The target is a bacterial CRM domain-containing protein.

Target sequence: MPLTGKQRRHLRALGHHLEPVVIVGQAGVTEGVIAAIEQALQDHELIKVKINEGPETRQEAAARIAEGAQAELAQLLGRTALVFKKRKKDSKFEKF

Starting nanobody: EVQLVESGGGLVQPGGSLRLSCAASGRTFSINFMAWYRQAPGKGRELVAGIFKDGSTLYADSVKGRFTISRDNAKNTLYLQMNSLRPEDTAVYYCAALRFDGDDDSGENYESLRYWGQGTLVTVSS

Predicted starting complex, target first:
């Protein structure tokens, strides 16, 4: 699902105050990390992921997160990724 | 920016094979992930297979063992080898690329940009 520039700016504004809910550790973006991200996206739709130092560059990790969870990357700022996936039902983002 | 042109779709019998190609041009150096998506009539677009810059791959469960994604960096071309095709594989297949917009050296704010090809129709019919 492609996001427009306006939608990305809106998500970034909402995400500014979020605390990370998933941390990518020294092992990198593992299947377990992706599973945690998928659950967090189901719960919240917009989440912040902290990418600690590991085997992947932050861009590589962010790409793995976005594609592994089939989510949109609204922002990669330093080692923090703002990740979005709208729920099919009961989404807070039906019209944004 | 990035232009993606697919080819190789067509009509094939169940159990048959097709090879899809996607030629990429433009700012291909900054592409971090390329993929094939598909969209069956009346359904959403779904990831089929992807390949990261370092060559690692991921596949939808429904195609594992049957489809193989690959990339020829010299030709900037993405491939999807589809074997043991089934009627449920019928869809328009889209090439996609994920590029980061920003300055990697600065550690600054990046946005992901997703580019799409025009699509190529694959029909698997008994």
């Amino acid at each position: 699902m492609p996001l427009t520039g306006k939608q990305r700016r809106h998500l970034r504004a909402l995400g500014h105050h979020l605390e990370p809910v998933v941390i990518v550790g020294q092992a990198g973006v593992t299947e377990g990390v992706i599973a945690a991200i998928e659950q967090a996206l189901q719960d919240h739709e917009l989440i912040k992921v902290k990418i600690n130092e590991g085997p992947e560059t932050r861009q590589e990790a962010a790409a793995r997160i976005a594609e592994g969870a089939q989510a949109e990357l609204a922002q990669l700022l330093g080692r923090t990724a703002l990740v979005f996936k709208k729920r099919k039902k009961d989404s807070k983002f039906e019209k944004f | 920016e990035v232009q993606l042109v697919e080819s190789g779709g067509g009509l094939v019998q169940p159990g048959g094979s097709l090879r899809l190609s996607c030629a990429a041009s433009g700012r291909t150096f900054s592409i971090n992930f390329m993929a094939w998506y598909r969209q069956a009539p009346g359904k959403g677009r779904e990831l089929v297979a992807g390949i990261f810059k370092d060559g690692s791959t991921l596949y939808a469960d429904s195609v594992k063992g049957r489809f193989t994604i690959s990339r020829d960096n010299a030709k900037n071309t993405l491939y999807l080898q589809m074997n043991s095709l089934r009627p449920e594989d019928t869809a328009v297949y889209y090439c996609a690329a994920l590029r980061f917009d920003g300055d990697d050296d600065s550690g600054e704010n990046y946005e992901s940009l997703r580019y799409w090809g025009q699509g190529t129709l694959v029909t698997v019919s008994s």

The structures and binding outcomes here are all computed predictions, with no affinity measurements behind them.

Trial 1, F100->E/Y110->G in CDR3, was predicted to impair binding severely. F100 had rested against target Q59, A62, A63, L73 and L76, while Y110 had lain along R58 and paired its backbone with L76. The variant could not be placed reliably. Losing two aromatic rings probably removed important packing, but the damage could not be divided between the mutations.

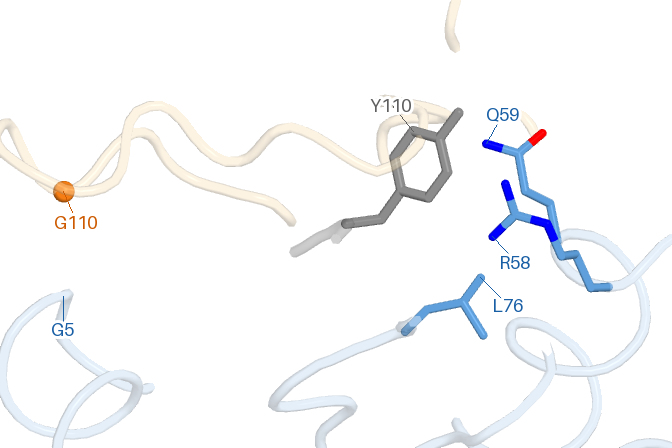
Y110->G laid onto the earlier design's pose, with the old side chain gray, the new residue orange, and target R58, Q59 and L76 blue. Throughout, dashed lines are the polar contacts of just the one model drawn; the description keeps to bonds found in a majority of the models.

Trial 2, N32->E/L113->H, scored above the start and became the baseline. In CDR1, position 32 only grazed target Q59, E60 and A63 before and after. In CDR3, H113 brushed target R8, where leucine had made no lasting contact. Such faint contacts did not explain the gain.

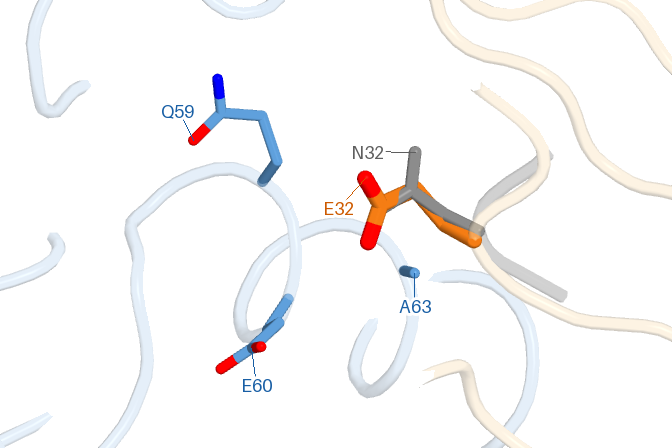
N32->E beside target Q59, E60 and A63.

In trial 3, F52->L in CDR2 sharply reduced predicted binding. The ring had covered A63 and R64 on a target helix, and with leucine no dependable binding mode emerged. Hydrophobicity alone seemed insufficient where a broad, flat side chain had fitted.

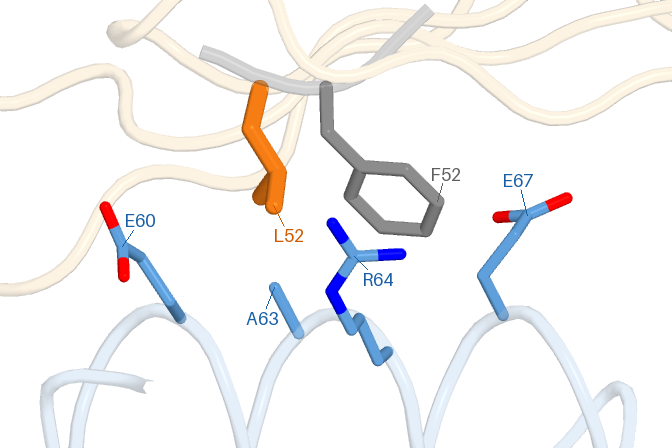
F52->L with target E60, A63, R64 and E67.

Trial 4, F100->Y, scored far below the baseline. Phenylalanine had nestled among target Q59, A62, A63 and L73, and one added hydroxyl left the complex uncertain. This largely nonpolar pocket may have lacked room or a hydrogen-bonding partner for it.

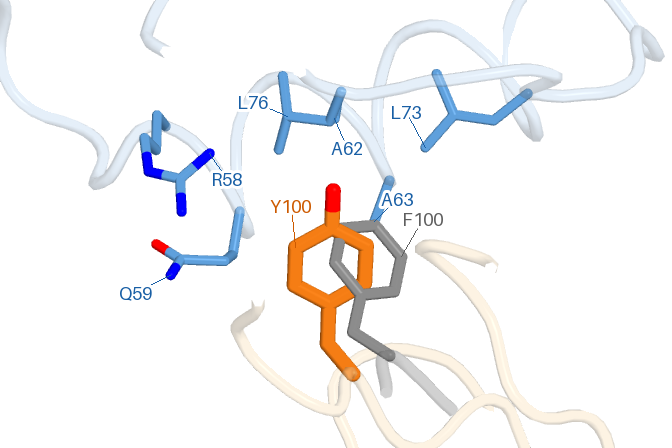
F100->Y among target Q59, A62, A63, L73 and L76.

Trial 5, F33->S in CDR1, was predicted to strengthen binding greatly and was kept. Phenylalanine had merely leaned on target E67, whereas serine also hydrogen-bonded to it, plausibly a better match for a carboxylate. Binder L47 gained contact with target Q70, and F52 with E67. Meanwhile, binder L98 left target A63, and the backbones of binder G107 and E108 lost hydrogen bonds to target R58 and G78, respectively.

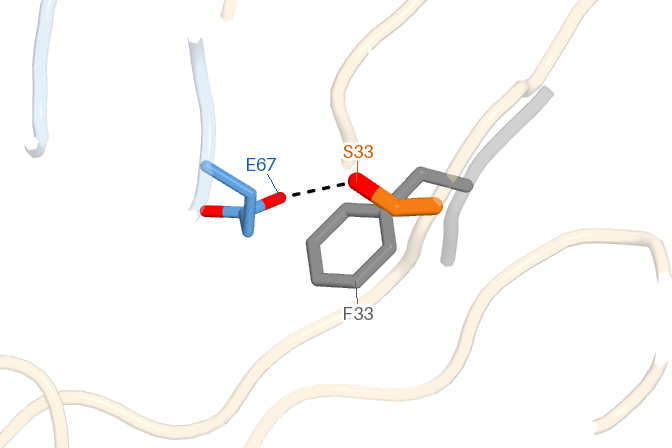
F33->S next to target E67.

Trial 6, the reversion E32->N, was predicted to weaken binding. Both residues only skimmed target Q59 and A63, and the three contacts lost in trial 5 returned. Glutamate itself was therefore favored at 32 in this background, though its direct contacts did not show why.

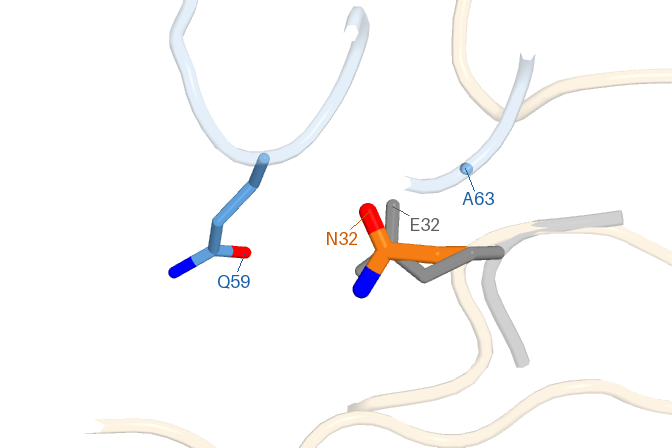
E32->N near target Q59 and A63.

With E111->Q in CDR3, trial 7 left predicted binding essentially unchanged, so E111 stayed. Its salt bridge to target R12 became a hydrogen bond, suggesting that a neutral polar partner served this arginine about equally well.

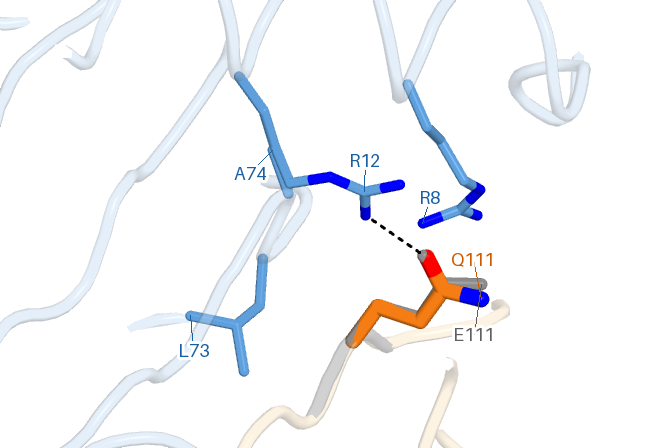
E111->Q with target R8, R12, L73 and A74.

Trial 8, S112->Y in CDR3, scored below the baseline. Tyrosine still touched target L73 and kept a backbone hydrogen bond to R8, but both hydrogen bonds to the L73 backbone disappeared, as did binder Y37's contact with target Q70. The bulky ring probably prevented a close fit against the strand. New links from binder Y110 to target Q59 and binder R114 to target E72 did not compensate.

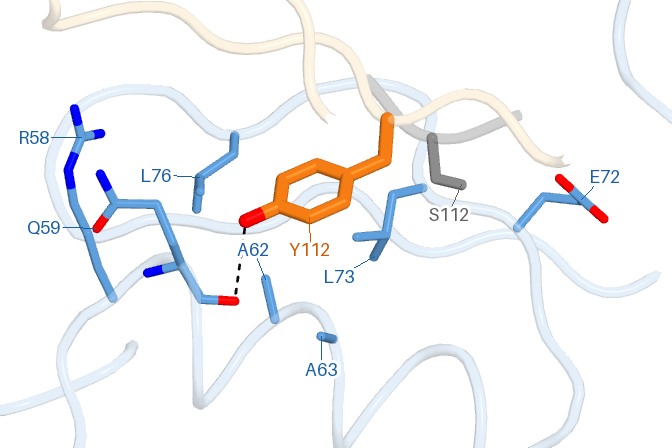
S112->Y with target residues including E72, L73 and L76.

In trial 9, E32->T was predicted to impair binding heavily. Threonine retained only a glancing contact with target A63. Binder L98 regained A63, but N109 came away from target L77 and Y110 from target R58, so the cost may have arisen indirectly in CDR3.

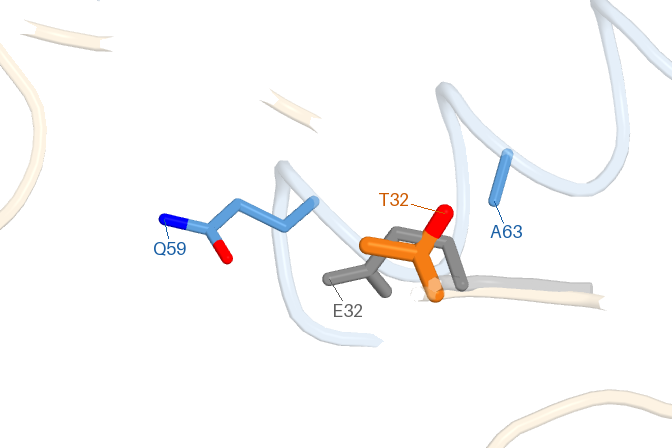
E32->T beside target Q59 and A63.

Trial 10, E32->S, reduced predicted binding. Serine just reached target A63 and no longer brushed Q59. The same three contacts returned as with asparagine, showing again that extra contacts need not mean a better prediction.

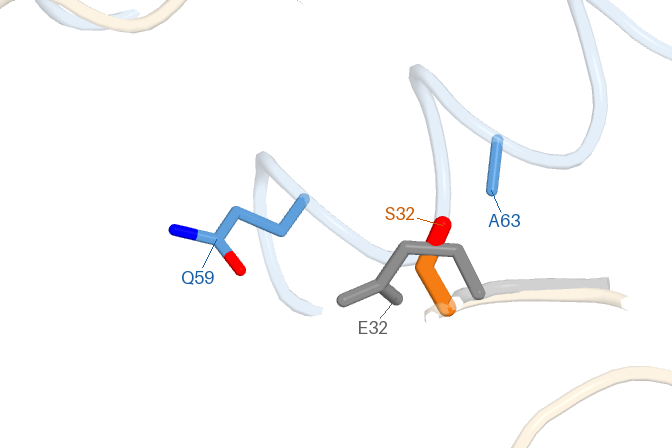
E32->S near target Q59 and A63.

Y110->R, in trial 11, was predicted to weaken binding. Arginine preserved the packing and backbone pairing with target L76 and hydrogen-bonded to Q59. However, it put a positive charge beside target R58, where the ring had lain. Lost aromatic packing, perhaps compounded by repulsion, apparently outweighed the contacts gained elsewhere.

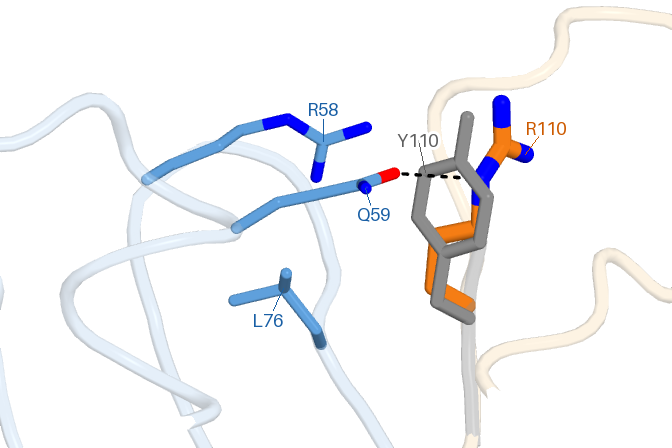
Y110->R with target R58, Q59 and L76.

Trial 12, F52->Y, scored level with the baseline and was not adopted. Tyrosine covered target A63, R64 and E67 as phenylalanine had, although binder N109 lost touch with target L77. Unlike position 100, this site tolerated a hydroxyl, and the contrast with leucine pointed to the ring as the useful feature.

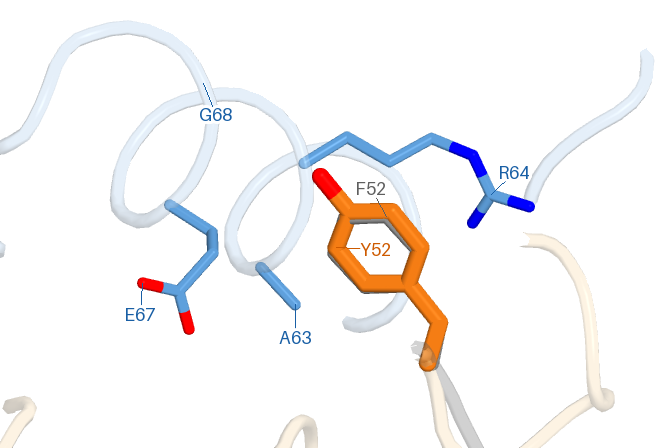
F52->Y alongside target A63, R64, E67 and G68.

Trial 13, E32->M, scored far below the baseline. Methionine made no persistent contact with the target. Hydrogen bonds from binder S33, E108 and S112 to target E67, R58 and L73, respectively, were lost, while binder D104 picked up R58 and Q59. Again the effect appeared to spread well beyond position 32.

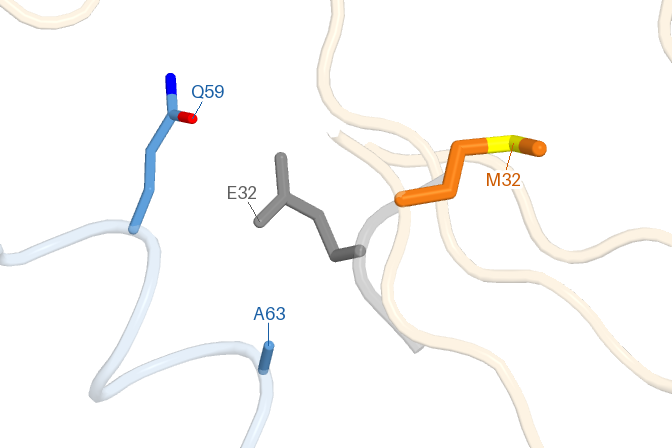
E32->M with target Q59 and A63.

In trial 14, D103->Y in CDR3 was predicted to improve binding and joined the baseline. Aspartate had had no stable partner, whereas tyrosine lay against target R12 and Q75 and hydrogen-bonded to Q75, a bond that binder N109 gave up. Binder E32 and S112 gained hydrogen bonds to target Q59 and E72, while Y110 slipped off target R58. A ring with a polar tip probably suited these long, polar side chains.

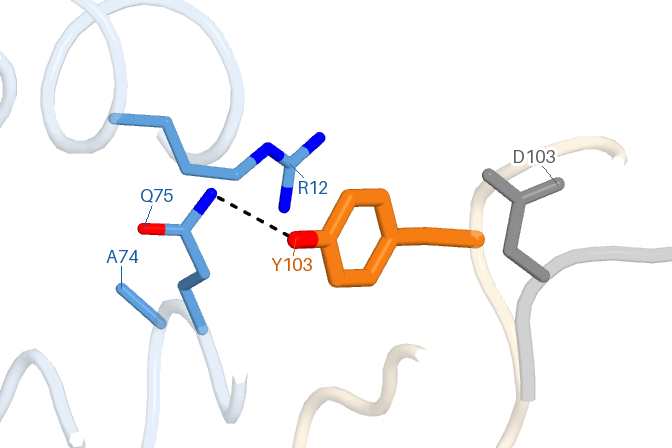
D103->Y beside target R12, A74 and Q75.

Trial 15, Y110->D, greatly reduced predicted binding. Aspartate formed a salt bridge with target R58 and held on to L76, but the ring's packing against Q59 vanished, along with hydrogen bonds from binder E32 to target Q59 and binder Y103 to target Q75. Since both charges had fared poorly here, aromatic surface likely mattered more than charge pairing.

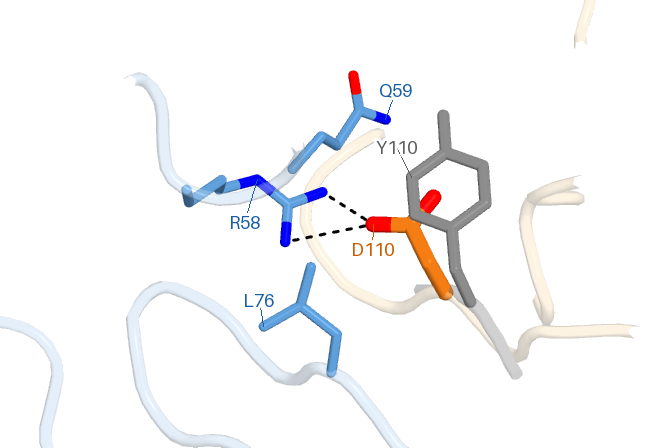
Y110->D with target R58, Q59 and L76.

Trial 16, H113->W, made no appreciable difference to predicted binding, and histidine remained. Either ring rested on target R8, so the larger one seemed to add little, and binder N109 lost its contact with target L77.

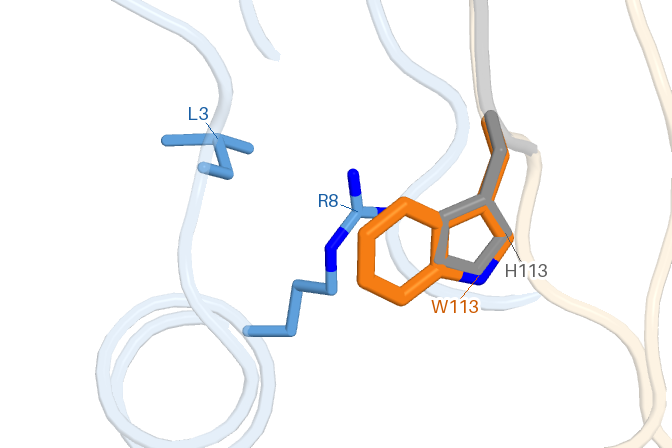
H113->W near target L3 and R8.

The best design was that of trial 14, which carried N32->E/F33->S/D103->Y/L113->H and scored far above the start, with a confidently modelled interface.

Final sequence: EVQLVESGGGLVQPGGSLRLSCAASGRTFSIESMAWYRQAPGKGRELVAGIFKDGSTLYADSVKGRFTISRDNAKNTLYLQMNSLRPEDTAVYYCAALRFDGYDDSGENYESHRYWGQGTLVTVSS

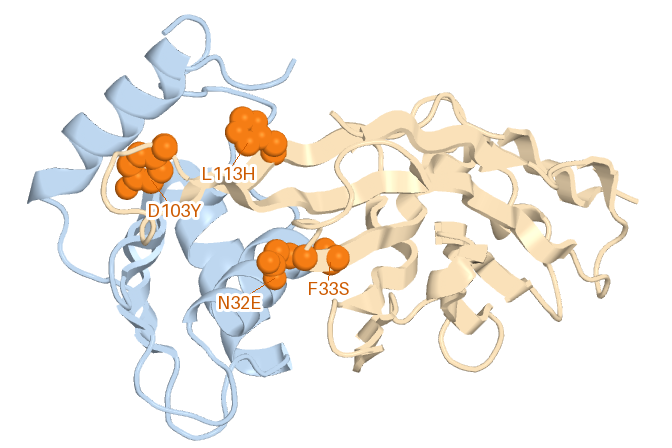
The whole final complex, with the target pale blue, the binder pale orange, and side chains that differ from the start as orange spheres.

Overall, the predictions favored aromatic residues at four binder positions: phenylalanine or tyrosine at 52 over target A63 and R64, phenylalanine at 100 between the helix and target L73, tyrosine at 103 against target R12 and Q75, and tyrosine at 110 against target Q59 and L76. They favored serine at 33 and 112, where it hydrogen-bonded to target E67 and the L73 backbone. Glutamate led every alternative tried at 32, for reasons the contacts left unclear.

Around this core, binder Y37 and R114 engaged target E67, and binder D54 and S56 engaged target R64, though none of these was varied. Position 111 accepted glutamate or glutamine, and 113 histidine or tryptophan. The predictions argued against bulky rings at 33 or 112, leucine at 52, a hydroxyl on the ring at 100, and trading Y110 for either charge, even to gain a salt bridge.